Substitutions in a minibinder against the repressor SmtB

The target was the HTH-type transcriptional repressor SmtB from Alienimonas.

Target sequence: MEFLRAFANPIRLRLLGLLWSSGRDGSGEVCVCDLVTVLGVPQPTASRHLALLRDAGLATCRKDGAWCHYRLTEPGDAVHRRLLATLEAVAESDPQLAADAERLRYVGCGSSGRGDCR

Starting minibinder: DEEEEREEKREKVLNNLDDLLEEILKNELGLSEEEIERVVRRVREILEGKSPYEILMYYINLFASGELYEFAKEVLEEEQ

All structures, and all verdicts on whether a substitution strengthened, weakened or maintained binding, came from computation rather than measurement.

The first design, E28R, left predicted binding about the same. In the binder's first helix, E28 had no lasting contact with the target, whereas arginine reached the target's M1. Touching the end of a chain apparently added little, and the starting design remained the incumbent.

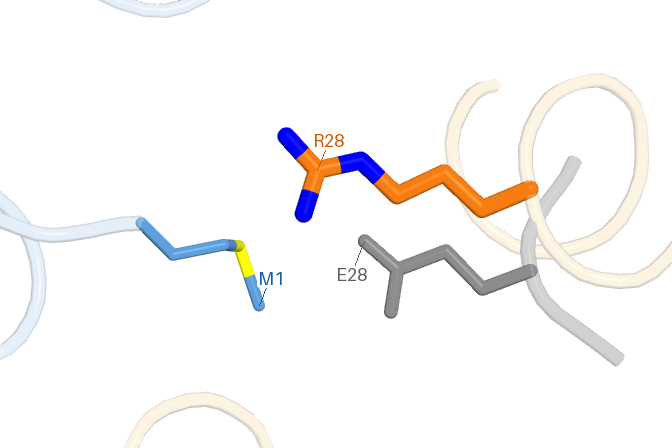
E28R beside target M1, with the old side chain in gray, the new one in orange and target residues in blue. Here and below, any dashes link polar atoms that lie close in one sampled model; the description keeps to bonds found in a majority of the models.

N16T, in the same helix, also brought no clear predicted change. Asparagine had grazed target R82, A85 and T86, while threonine settled against R82 alone. The exchange seemed to be an even one, and it was not kept.

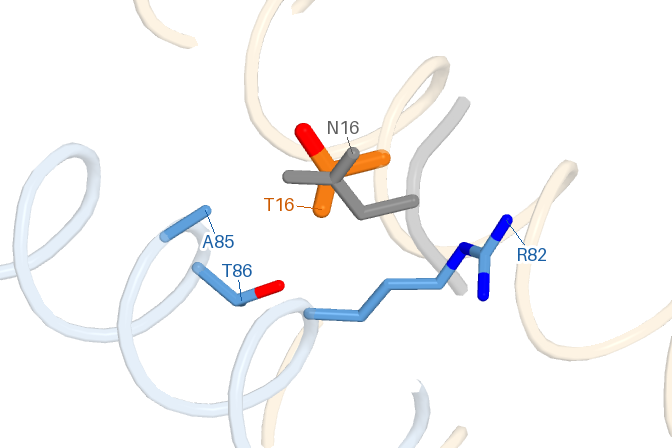
N16T with target R82, A85 and T86.

With L20Q came a predicted loss. The first-helix leucine had rested against target V79, but with glutamine the complex could not be modelled with confidence. A polar amide was probably a poor partner for that hydrophobic surface, and leucine stayed.

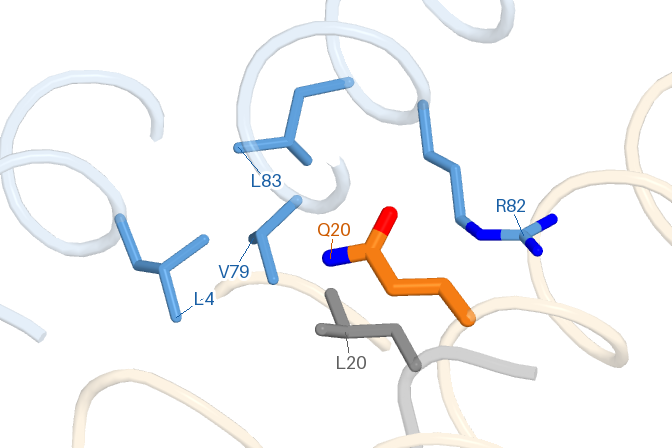
L20Q with target L4, V79, R82 and L83.

E28K was predicted to bind about as well as the incumbent. Neither glutamate nor lysine held a contact with the target. Since both positive replacements had been neutral, charge here seemed to matter little, and E28 was retained.

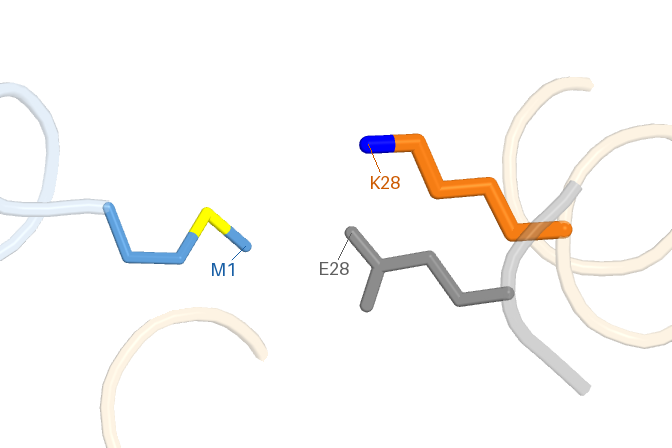
E28K near target M1.

L20I gave a predicted gain. Where leucine had met target V79, isoleucine lay against R82 and L83, a turn farther along the same target helix. Isoleucine is just as nonpolar but branches closer to the backbone, a shape that may have suited L83 and the hydrocarbon stem of R82. This design became the incumbent.

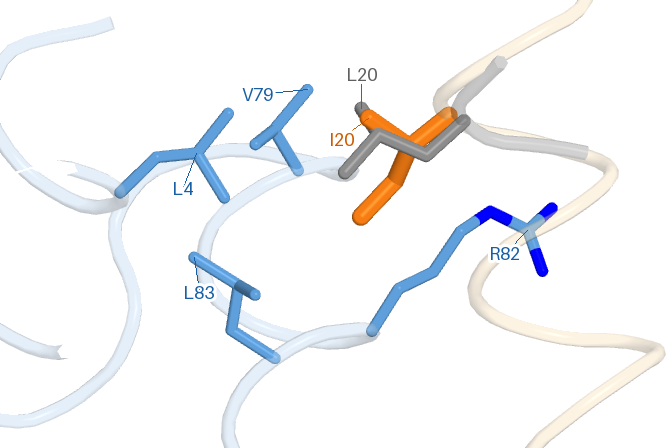
L20I among target L4, V79, R82 and L83.

The design carrying L17M was predicted to bind better. Leucine at this first-helix position had contacted target T86, and methionine kept that contact while extending to L83. Nearby, binder K12 gained contacts with target A85 and A89. The longer, more flexible side chain plausibly filled the space between the helices more fully, and it joined I20 in the incumbent.

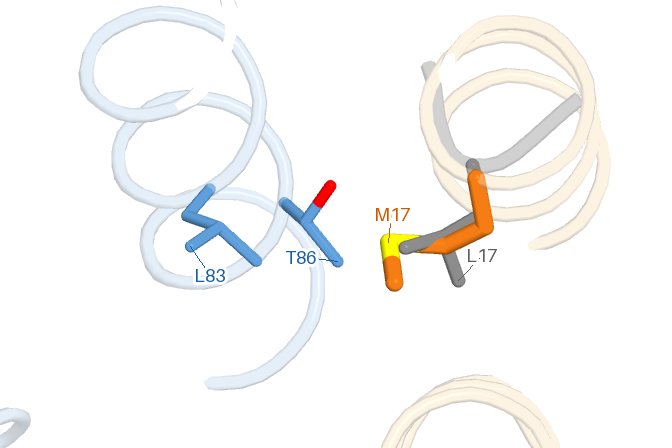
L17M with target L83 and T86.

V13M+L56Q produced a large predicted loss. V13, in the binder's first helix, had touched target T86, while L56, in its third, had lain against target L13, T86 and V90. No reliable arrangement emerged after the change. Methionine may have crowded a small space, or glutamine may have disrupted a largely nonpolar cluster, but the two effects could not be separated. Both substitutions were discarded.

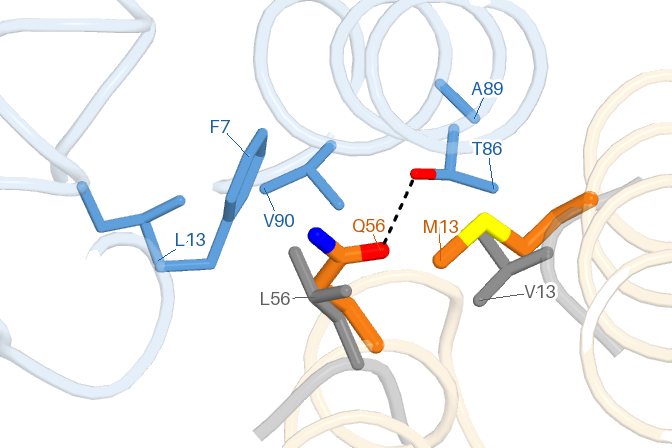
V13M and L56Q with target F7, L13, T86, A89 and V90.

Y53R made little difference to predicted binding. The third-helix tyrosine had spanned target L13, V90 and D94. Arginine gave up V90 but kept the other two, forming a salt bridge with D94. Binder M57 also gained target A8, while binder L56 lost target L13. The new charge pair may have offset the lost nonpolar contact, and the incumbent kept its tyrosine.

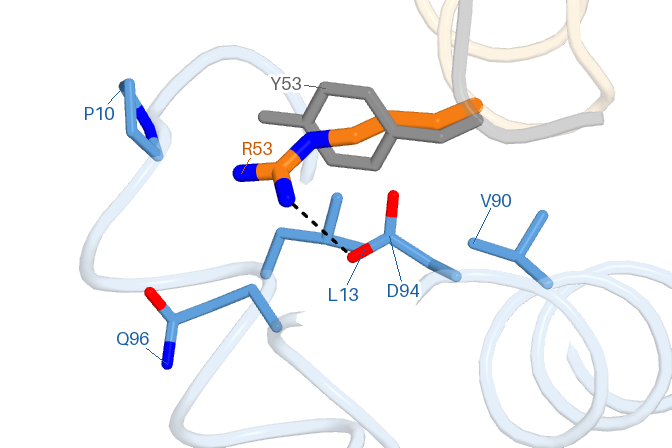
Y53R with target P10, L13, V90, D94 and Q96.

V13I+D19T+N61L was predicted to bind far worse. Isoleucine at 13 added target A89 and V90 to valine's contact with T86. Threonine at 19, also in the first helix, still touched target R82 but lacked aspartate's salt bridge to it. Position 61, in the third helix, only brushed target A8 before and after. Meanwhile binder K9 lost target A89, and binder K12 lost both A85 and its salt bridge with E88. The bulkier isoleucine might have displaced this end of the helix, although no single substitution could be blamed. None was kept.

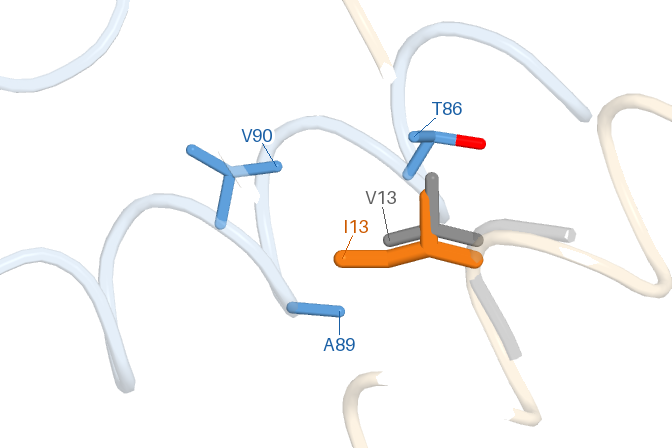
V13I with target T86, A89 and V90.

For Y53Q, the result was a large predicted loss. Glutamine still touched target L13 and V90 but no longer met D94. Binder L56 lost target L13, while binder M57 and I60 gained target A8 and L4, respectively. The shifts at 56 and 57 had also accompanied the neutral arginine, so they were unlikely to be the whole explanation. More plausibly, glutamine supplied neither tyrosine's broad ring nor arginine's compensating charge. Y53 remained.

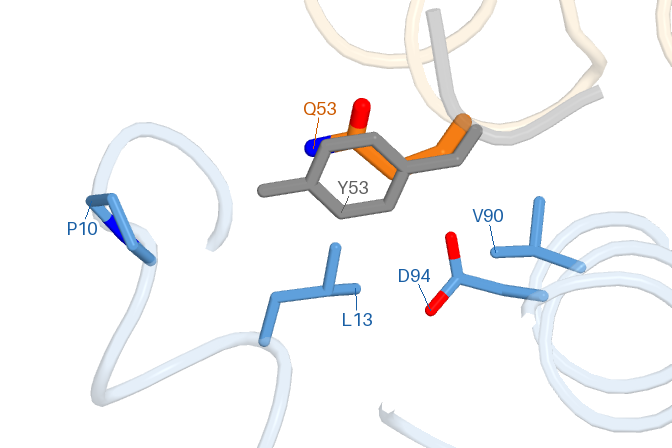
Y53Q with target P10, L13, V90 and D94.

Combining M17Q+D19P+Y53L led to far worse predicted binding. Glutamine at 17 traded methionine's contacts with target L83 and T86 for a hydrogen bond to T86. Proline at 19 touched target R82 without a salt bridge, and leucine at 53 retained only target V90. Elsewhere, binder I20 lost target L83, binder L56 lost target L13, and binder I60 exchanged target F7 for L4. Proline also tends to distort a helix, so all three substitutions were plausible contributors, and the incumbent stood.

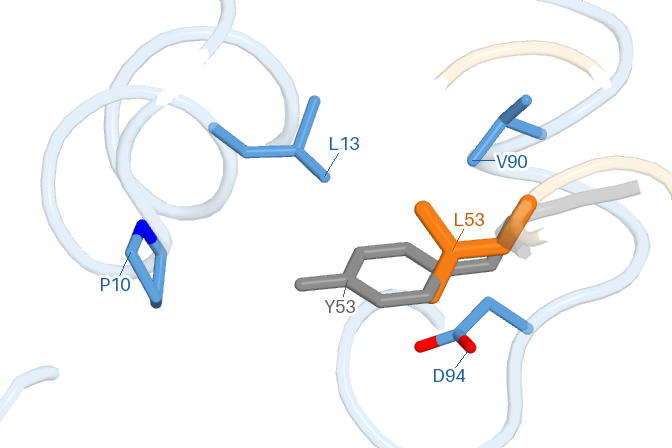
Y53L with target P10, L13, V90 and D94.

E22A was neutral for predicted binding. This first-helix position made no persistent contact with the target as either glutamate or alanine, so there was presumably little to gain or lose. It was not carried forward.

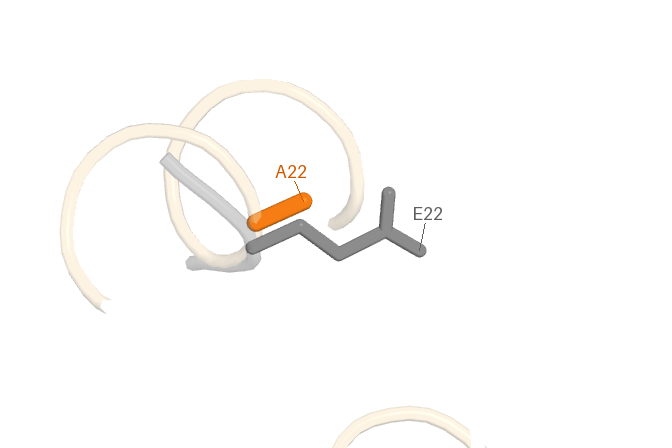
E22A, with no target residue close enough to be shown.

Predicted binding was likewise about unchanged by E77G. The position lay in the binder's fourth helix, and neither residue engaged the target. Glycine generally destabilizes helices, but any such cost so near the chain's end was not apparent. The incumbent kept E77.

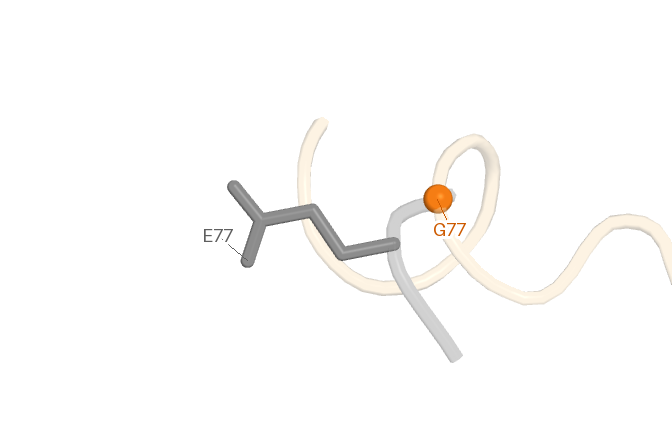
E77G, with no target residue within the range shown.

A large predicted loss followed V13N+I24M. In the first helix, V13 had rested on target T86 and I24 had only skimmed target L4, and the altered binder could not be placed with confidence. Asparagine, polar and poorly suited to helices, was a reasonable suspect, but the methionine could not be cleared. Both were dropped.

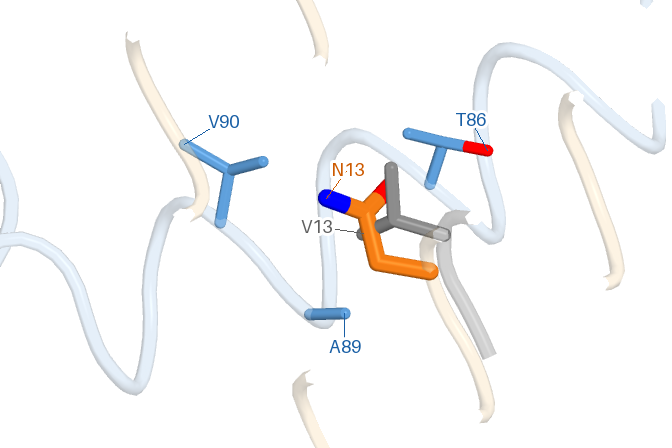
V13N with target T86, A89 and V90.

M17Q on its own was predicted to bind far worse. Methionine's contacts with target L83 and T86 gave way to a complex with no dependable geometry. Because the two side chains are similar in length, polarity was the likely problem. This substitution could by itself have accounted for the earlier loss with M17Q+D19P+Y53L, despite the hydrogen bond seen there. M17 stayed.

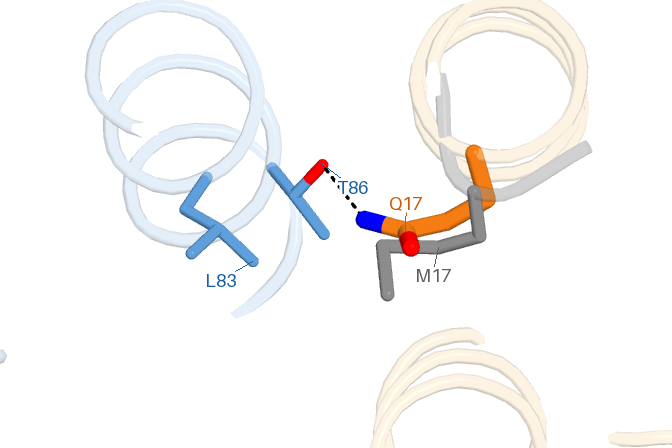
M17Q with target L83 and T86.

I20Y incurred a large predicted loss. In the incumbent, isoleucine nestled among target V79, R82 and L83, whereas the tyrosine design had no trustworthy placement. The ring and its hydroxyl were probably too bulky or too polar for the site. Together with L20Q and L20I, this pointed to a need for a medium-sized aliphatic residue, and I20 was retained.

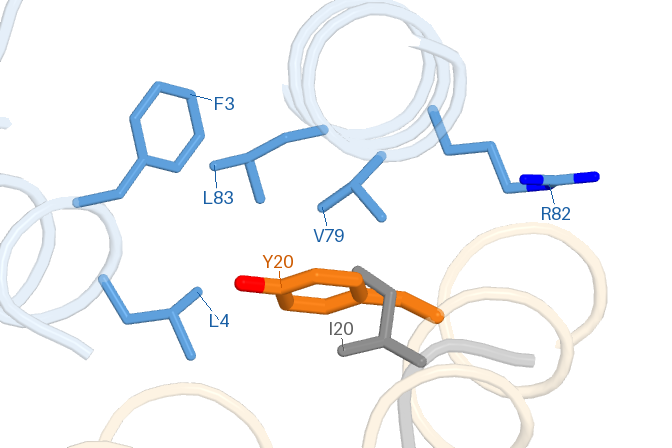
I20Y among target F3, L4, V79, R82 and L83.

D19G+L56M yielded a predicted gain. Glycine at 19 gave up the salt bridge with target R82 and scarcely reached that residue. Methionine at 56 met the same target residues as leucine had: L13, T86 and V90. These contacts did not explain the gain, although a flexible methionine may have fitted the site more closely. Neither substitution could take sole credit, but the salt bridge was evidently dispensable in this combination. Both entered the incumbent.

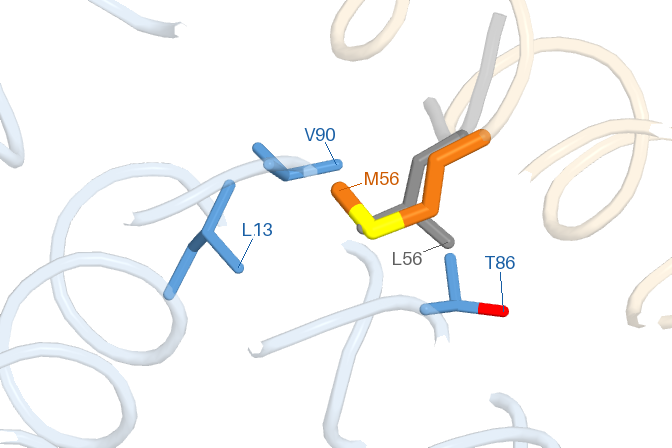
L56M with target L13, T86 and V90.

The M17G+Y53F design was predicted to bind far worse. Glycine at 17 lost the contacts with target L83 and T86, and phenylalanine at 53 kept target V90 and D94 but lost L13. Binder N16 gained a contact with target T86. Removing the methionine side chain probably left a cavity, in keeping with the sensitivity of that position, though the missing tyrosine hydroxyl could also have mattered. The incumbent was unchanged.

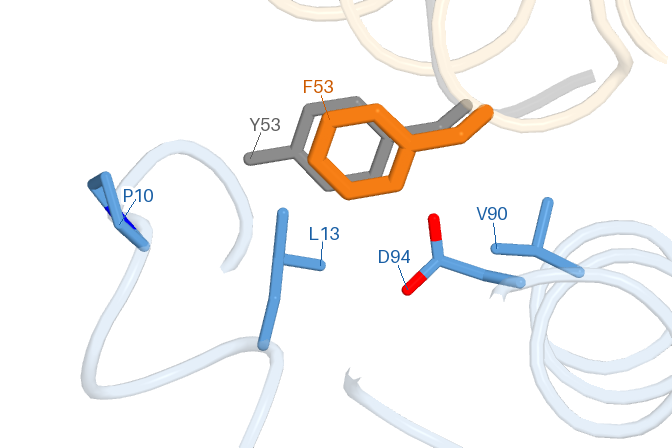
Y53F with target P10, L13, V90 and D94.

E23I+V40K+I60L was predicted to bind better. In the first helix, E23 had made only glancing contact with target V79, and isoleucine now sat firmly against it. Position 40, in the second helix, held no contact with the target as valine or lysine. In the third helix, leucine at 60 kept target F7 and A8 but released L4. Pairing a nonpolar side chain with V79 was an attractive explanation, though it was not tested alone. All three substitutions were carried forward.

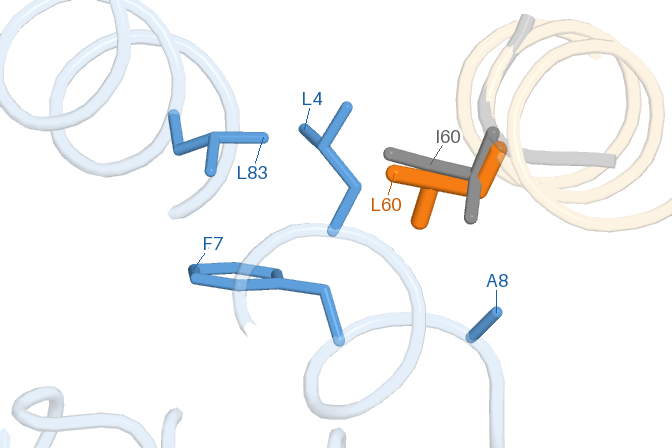
I60L with target L4, F7, A8 and L83.

This incumbent was the best design overall, combining L17M+D19G+L20I+E23I+V40K+L56M+I60L. It was predicted to bind far better than the starting design, with a confidently modelled interface.

Final minibinder: DEEEEREEKREKVLNNMDGILEIILKNELGLSEEEIERVKRRVREILEGKSPYEIMMYYLNLFASGELYEFAKEVLEEEQ

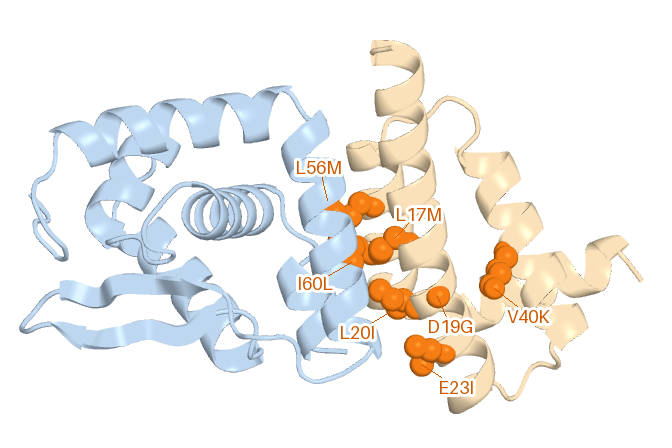
The final complex, with the target in pale blue, the binder in pale orange and the side chains that differ from the start as orange spheres.

The predictions favored a largely nonpolar interface built from the binder's first and third helices. Along the first, V13, M17, I20 and I23 followed the target helix bearing V79, R82, L83 and T86. The clearest preferences were for flexible, hydrophobic methionine at 17 and branched isoleucine at 20. Valine was the safest choice at 13, although its replacements were only tried in combinations. Polar contacts bordered this strip: binder K9 and K12 formed salt bridges with target E92 and E88, and binder N16 hydrogen-bonded to target R82.

On the third helix, position 53 favored a large side chain able to span target L13 and D94, either tyrosine or arginine. Nonpolar residues covered the rest, with binder M56 against target L13, T86 and V90, binder M57 and L60 around target F7, A8 and L13, and binder F63 and A64 against target L4 and R5. The predictions argued against glutamine at binder positions 17, 20 and 53, tyrosine at 20 and, less certainly, glycine at 17 or a polar residue at 13 or 56. They offered little reason to alter positions 22, 28 or 77, away from the heart of the interface.